Substitutions in a nanobody against a DUF4124 protein

A glutamate on one of the target's helices sat beneath the nanobody's CDR2 loop, ringed by hydrogen bonds. It belonged to a DUF4124 domain-containing protein from Pseudomonadota, whose site combined helices with neighboring strands. All structures and binding changes here were predicted by computer, and none was measured.

Target: MKRIALAAATLLAAIAAQAQIYQWQDENNKTVISDRPPIGKVKGARQIEADAPPEGGANGKTLADREMEFRKREKEAREGADQAAKDQRLAAQKKEDCENARRSLNALESGERVAMRDSKGERYYLDDAQRAQEIAKLREDMQASCQ

Starting nanobody: QVQLVESGGGLVQAGDSLRLSCAASGRLLIGIMDGWFRQALGKEREFVAVILRSGGNTYYTDSVKGRFTISRDNAKNTVYLQMNSLKPEDTAVYYCARWFFDYENGILSVSDNKYWGQGTQVTVSS

Predicted starting complex, target first:
């Protein structure tokens, strides 16, 4: 398992084909755009590539321009949500870490014995000097990180 | 998620040295104790060494005393295991872990509540 990256692994992803879009004119010469092929005899039927921008528009904005604006807005919203989620996770991590540090500091300061395990699994206890060292270090780290 | 990331394992010959590193990714993770465990094929994970946060309080399993040294660099949030005079019996996956104190029956002890790394393989051939 820890034979790290001796060979480049190629990720094979199944890429779903895009839905097809069809354009034709009905019997009243009205342009129809649909995700279904036309039924029956129609004129001007063609398949539209989803990424091809259409030309024309009296107001200077094409359909491609509107899609780009929508996709930009959607991307910005997704990036904002991703950043908010990351910030929330970092805040929760800091809160948890500082709560654990405070519990440890309270325990060391309580006067209760602090047990460790030796190489045989038997308990041994911190002496007063060791306890004082750990209290001092925890206070220093909490002052730097938890205020 | 906070992750501990081990590095420095490998294949070496008996008598060689290796230094393992364990870095905490992300924000500073304030724990009380960091340590190394190892698991040989077909055996349970066993304690190797531990260091408390101050850096001055260390403990070792008997089979590694005098050969292994645990240390820490709090500025880098990294714990090291210097392994000298390696023996084939030291072959194992080495895991780092970070613990907090736990309260049980009026005694505070190092708990099962901890963060683990994914492990790094150390193989010592004769």
């Amino acid at each position: 398992m820890k034979r790290i990256a001796l060979a480049a692994a190629t990720l094979l992803a199944a890429i779903a084909a895009q839905a097809q879009i069809y354009q034709w004119q009905d019997e009243n010469n009205k342009t129809v755009i649909s995700d279904r092929p036309p039924i029956g005899k129609v004129k001007g039927a063609r398949q539209i590539e989803a990424d091809a921008p259409p030309e024309g528009g009296a107001n200077g904005k094409t359909l491609a321009d509107r899609e780009m604006e929508f996709r930009k807005r959607e991307k910005e919203a997704r990036e904002g949500a991703d950043q908010a989620a990351k910030d929330q996770r970092l805040a929760a991590q800091k809160k948890e870490d500082c709560e654990n540090a405070r519990r440890s500091l309270n325990a060391l300061e309580s006067g209760e014995r602090v047990a460790m395990r030796d190489s045989k699994g038997e308990r041994y206890y911190l002496d007063d000097a060791q306890r004082a060292q750990e209290i001092a270090k925890l206070r220093e780290d909490m002052q730097a990180s938890c205020q | 998620q906070v992750q501990l990331v081990e590095s420095g394992g490998g294949l070496v010959q008996a008598g060689d040295s290796l230094r393992l590193s364990c870095a905490a990714s992300g924000r500073l993770l304030i724990g009380i104790m960091d340590g190394w465990f190892r698991q040989a094929l077909g055996k349970e994970r066993e304690f190797v060494a531990v260091i408390l946060r101050s850096g001055g309080n260390t403990y070792y399993t008997d089979s590694v005393k005098g050969r292994f040294t645990i240390s820490r660099d709090n500025a880098k949030n990294t714990v090291y295991l210097q392994m000298n005079s390696l023996k084939p019996e030291d072959t194992a996956v080495y895991y780092c872990a970070r613990w907090f104190f736990d309260y049980e029956n009026g005694i505070l002890s190092v708990s099962d509540n901890k963060y683990w790394g994914q492990g790094t393989q150390v193989t010592v051939s004769s």

Numbering runs sequentially along each chain, without an antibody scheme. Each variant was built on the current lead and compared with it.

Changing Arg27 to Ile in CDR1 left predicted binding about the same. The arginine had rested against target Lys94, while isoleucine met target Leu90, an apparently even trade. The starting design remained the lead.

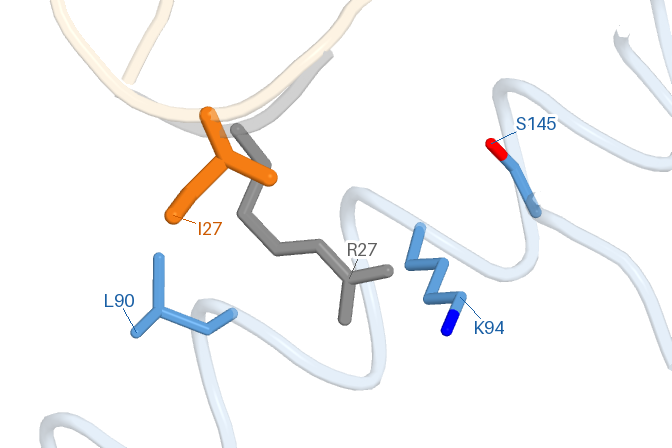
Arg27 to Ile near target Leu90, Lys94 and Ser145, with the old side chain gray, the new one orange and target residues blue. These views use one predicted model apiece and draw its polar contacts as dashes; the discussion ignores those that don't recur across predictions.

Asn113 to Pro in CDR3 ranked higher and was carried forward. Neither residue made steady contact with the target, so contacts do not explain the gain. Proline restricts backbone motion and may have steadied the loop.

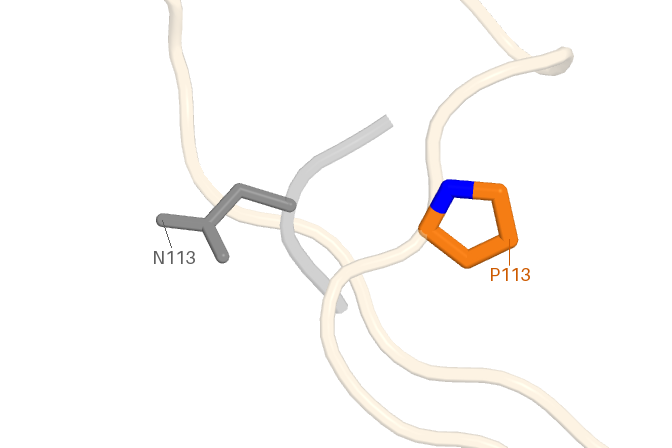
Asn113 to Pro, with the old binder overlaid on the new pose and no target residue close enough to draw.

Gly31 to Asp in CDR1, together with Ser54 to Ile in CDR2, ranked far lower and was dropped. The complex could no longer be modelled reliably. Gly31 had lacked steady contacts, but Ser54 had nestled against target Gln133, Glu134 and Lys137, hydrogen-bonding to Glu134. Isoleucine has no hydroxyl to offer that glutamate, a plausible cause, although the added aspartate could also have hurt.

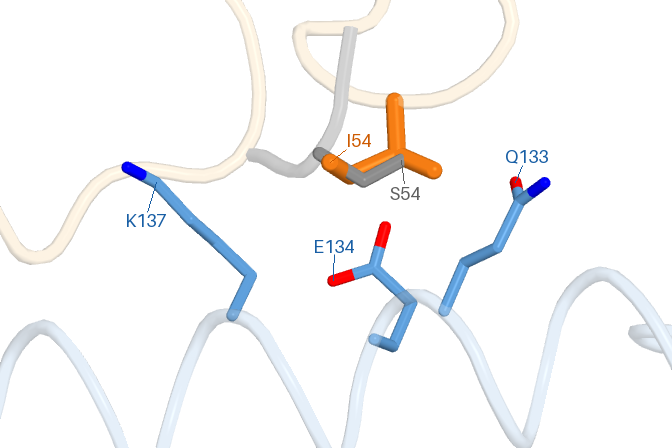
Ser54 to Ile beside target Gln133, Glu134 and Lys137.

With Ser109 to Asp in CDR3, predicted binding was stronger, giving a new lead. Serine had only grazed target Arg117, whereas aspartate lay against it, and binder Phe101 gained a backbone hydrogen bond to target Ser104. Opposite charges may have helped, though no salt bridge appeared.

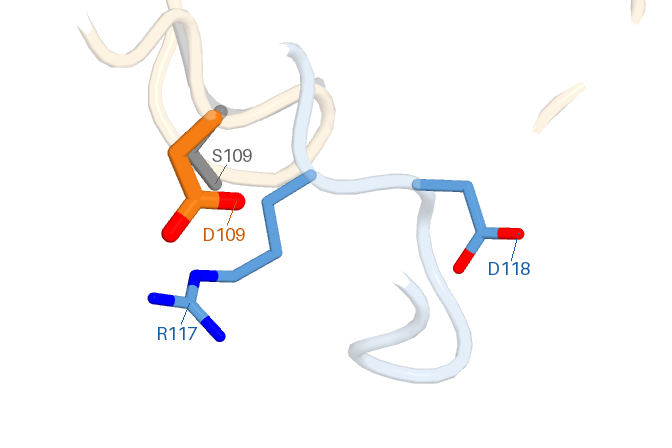
Ser109 to Asp near target Arg117 and Asp118.

Leu108 to Phe plus Asp109 to Ser, both in CDR3, was predicted to bind more weakly and was discarded. Binder Leu108 had touched target Met116 and paired its backbone with Ala115 and Arg117. Phenylalanine kept only the Ala115 pairing and leaned on target Ala107, while the serine met Ala115 instead of Arg117. The loop seemed to have slipped along the strand, but undoing the helpful aspartate left the ring's own effect unclear.

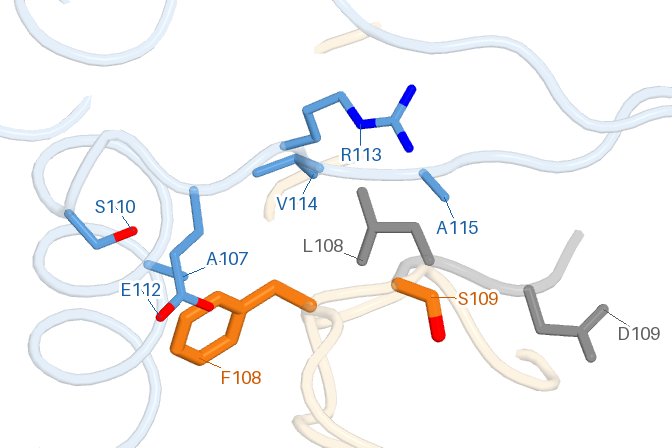
Leu108 to Phe and Asp109 to Ser near target Ala107, Val114 and Ala115, with the old binder overlaid on the new pose.

Ile107 to Leu in CDR3 made no real difference to the ranking and was not kept. Isoleucine had contacted target Arg117, and leucine reached Ala115 and Met116 as well. Either hydrophobic shape seemed adequate.

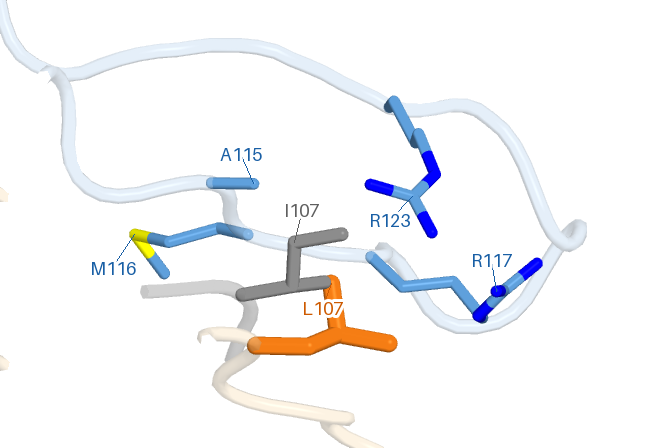
Ile107 to Leu beside target Ala115, Met116 and Arg117.

Combining Leu52 to Tyr with Ser54 to Val in CDR2 made predicted binding much weaker, and the lead stood. No dependable pose emerged. Leu52 had fitted against target Met116 and Glu134, where tyrosine may have been too bulky, and valine removed the hydroxyl facing Glu134. Either could have been responsible.

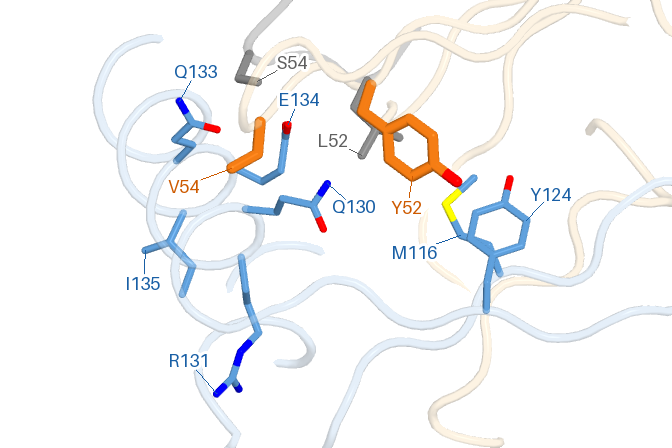
Leu52 to Tyr and Ser54 to Val overlaid on the earlier pose, near target Met116, Gln133 and Glu134.

A variant carrying Leu52 to Ile and Tyr59 to Leu in CDR2 ranked much lower and was set aside. Its placement on the target was also uncertain. Isoleucine branches closer to the backbone than leucine and may have fitted poorly by target Met116, while position 59 lost the ring that had lain against target Tyr124. The two effects could not be separated.

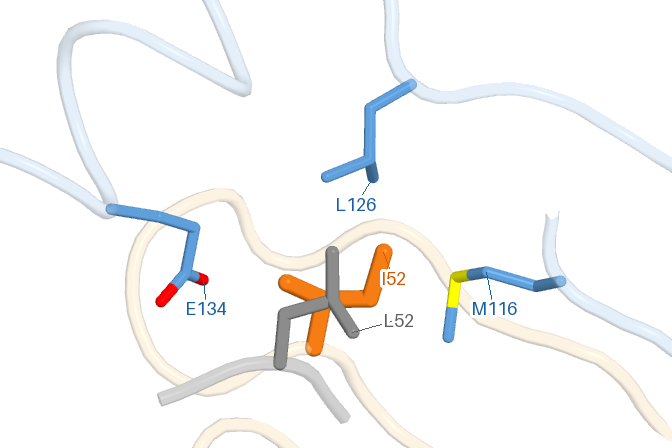
Leu52 to Ile near target Met116, Leu126 and Glu134.

Leu29 to Glu in CDR1, with Gly106 to Gln in CDR3, ranked lower and was rejected. Glutamine preserved the backbone bond to target Ala115 and added a hydrogen bond to target Glu112. Glutamate, however, lost leucine's faint contact with target Asp97, a like charge. Binder Arg27 also lost its salt bridge to target Glu96, and binder Leu28 its contacts with target Lys94 and Asp97, suggesting a disturbed CDR1.

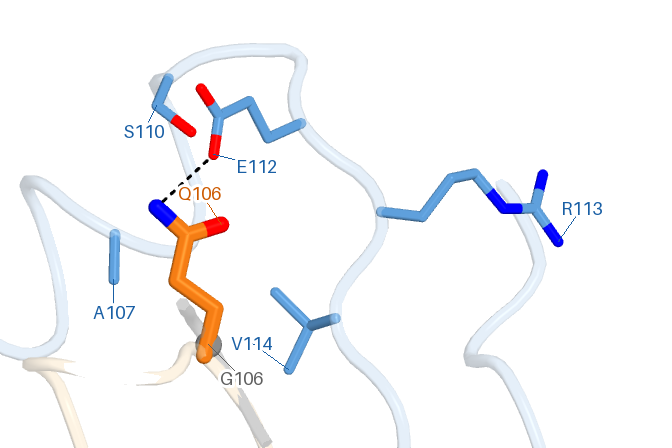
Gly106 to Gln near target Glu112, Arg113 and Val114.

For Leu29 to Tyr alone, predicted binding was weaker, so leucine stayed. The ring brushed target Asp141 instead of Asp97, and again the binder lost the Arg27 salt bridge and the backbone bond from Leu28.

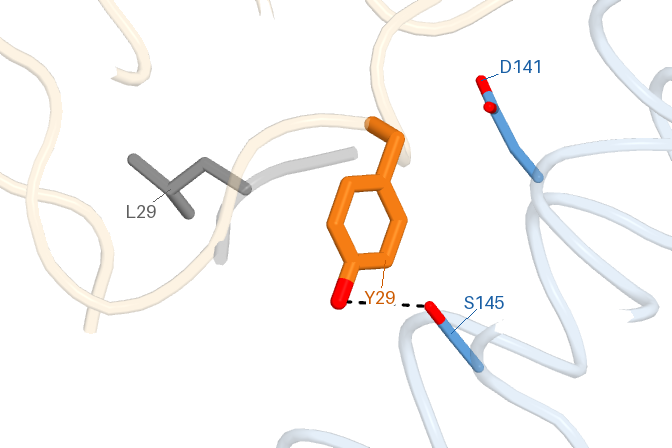
Leu29 to Tyr near target Asp141 and Ser145, with the old binder overlaid on the new pose.

Leu29 to Val ranked lower too and was not adopted. Valine made firmer contact with target Asp97, but binder Leu28 came away from target Asp97 and Ser145. Every replacement at 29 had cost neighboring contacts, so leucine probably mattered by shaping the loop.

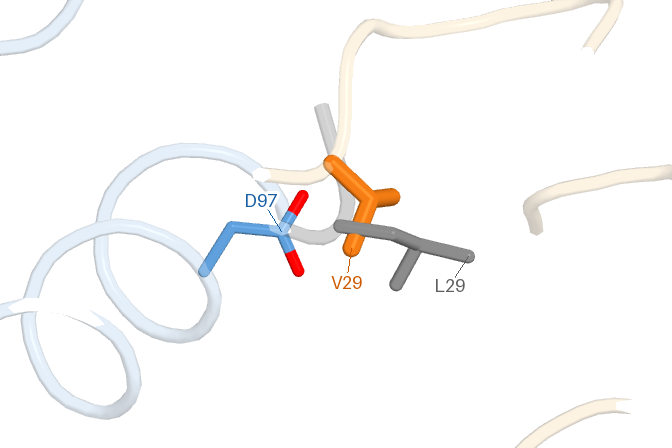
Leu29 to Val beside target Asp97.

Ile30 to Leu in CDR1 was predicted to bind about as tightly as the lead, which was retained. Both side chains touched target Ala101, and leucine's added reach to target Met142 brought no evident benefit.

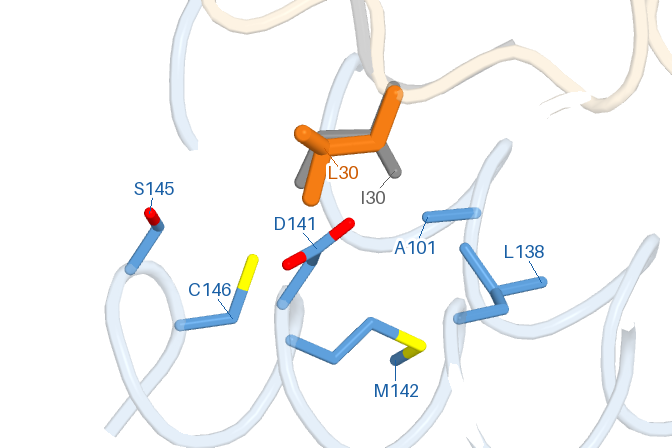
Ile30 to Leu near target Ala101, Leu138 and Met142.

Arg53 to Trp in CDR2, paired with Val110 to Leu in CDR3, was predicted to bind more tightly and became the lead. Tryptophan exchanged arginine's salt bridge to target Asp141 for a hydrogen bond, kept the backbone bond to Glu134, and spread across Lys137, Leu138 and Asp141. Leucine retained valine's backbone pairing with target Arg117, leaving Asp118 for Met116 and Tyr124. Binder Glu46 gained a salt bridge to target Lys120, and binder Phe47 met target Asp118 and Tyr124. Broader nonpolar packing may have outweighed some lost CDR1 contacts, but neither substitution was tested alone.

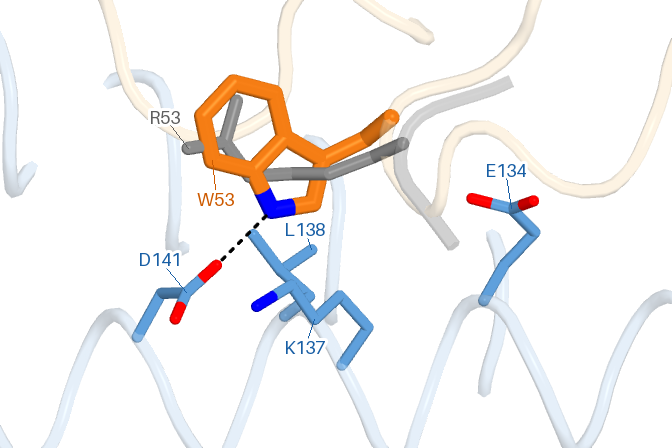
Arg53 to Trp beside target Glu134, Lys137, Leu138 and Asp141.

Phe100 to Leu with Tyr103 to Arg, both in CDR3, ranked level with the current lead and was not kept. Phenylalanine had covered target Asn100, and tyrosine target Ala107 and Val114. Their replacements only skimmed Asn100 and Ala107, suggesting that these rings were not essential.

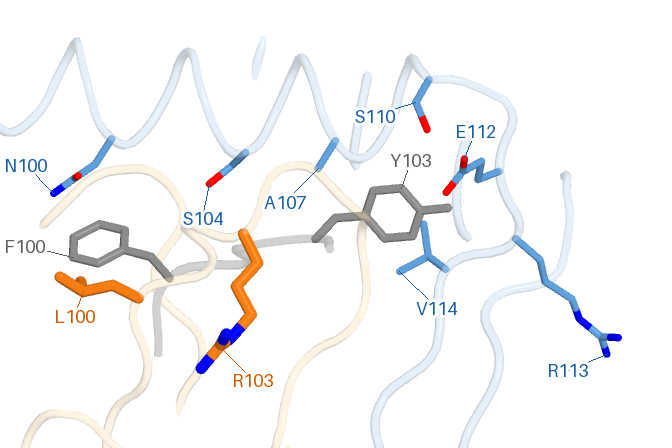
Phe100 to Leu and Tyr103 to Arg near target Asn100, Ala107 and Val114.

Gly31 to Met in CDR1 and Leu108 to Ile in CDR3 together left both predicted binding and the lead essentially unchanged. Isoleucine reproduced leucine's strand contacts. Where glycine had hardly reached the target, methionine lay against its Asn100, Ala101, Ser104 and Leu138. Binder Trp53, however, lost its Leu138 contact and Asp141 hydrogen bond, perhaps cancelling any gain.

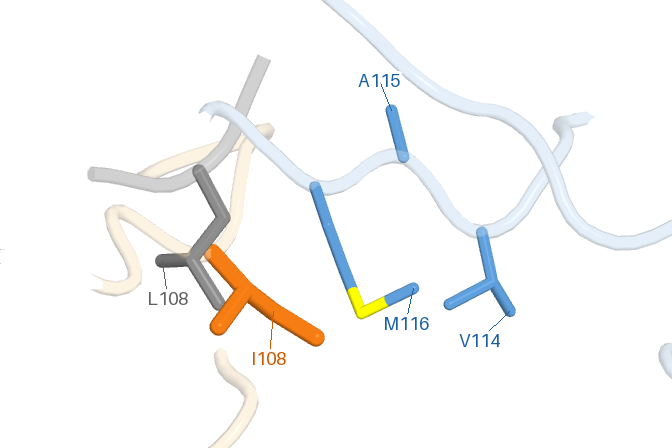
Leu108 to Ile beside target Val114, Ala115 and Met116, with the old binder overlaid on the new pose.

The best design carried Arg53 to Trp, Ser109 to Asp, Val110 to Leu and Asn113 to Pro. It ranked far above the start, with a moderately confident predicted interface.

Final nanobody: QVQLVESGGGLVQAGDSLRLSCAASGRLLIGIMDGWFRQALGKEREFVAVILWSGGNTYYTDSVKGRFTISRDNAKNTVYLQMNSLKPEDTAVYYCARWFFDYENGILDLSDPKYWGQGTQVTVSS

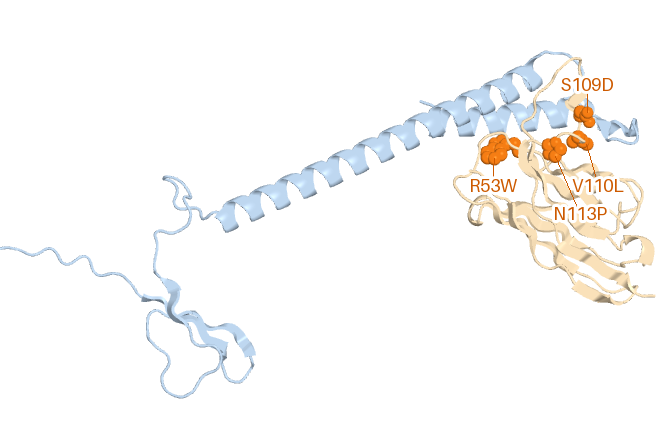
The final complex, with the target pale blue, the binder pale orange and substituted side chains as orange spheres.

The predictions favored a binder that held both helix and strand. At target Glu134, they favored small polar partners, binder Ser54 and Asn57, flanked by Leu52 against target Met116, Trp53 over target Leu138 and Asp141, and Tyr59 against target Tyr124. Along target Ala115 to Arg117, they favored backbone pairing through binder positions 106, 108 and 110, with aliphatic side chains at 107, 108 and 110 and Phe101 packing nearby. Aspartate was preferred at binder 109, proline at 113 and leucine at 29.

The predictions argued against replacing binder Leu29 and, most sharply, against variants altering Leu52 or Ser54, although those were changed only alongside other substitutions. Extra contacts were no guarantee of stronger predicted binding, especially when neighboring residues lost theirs.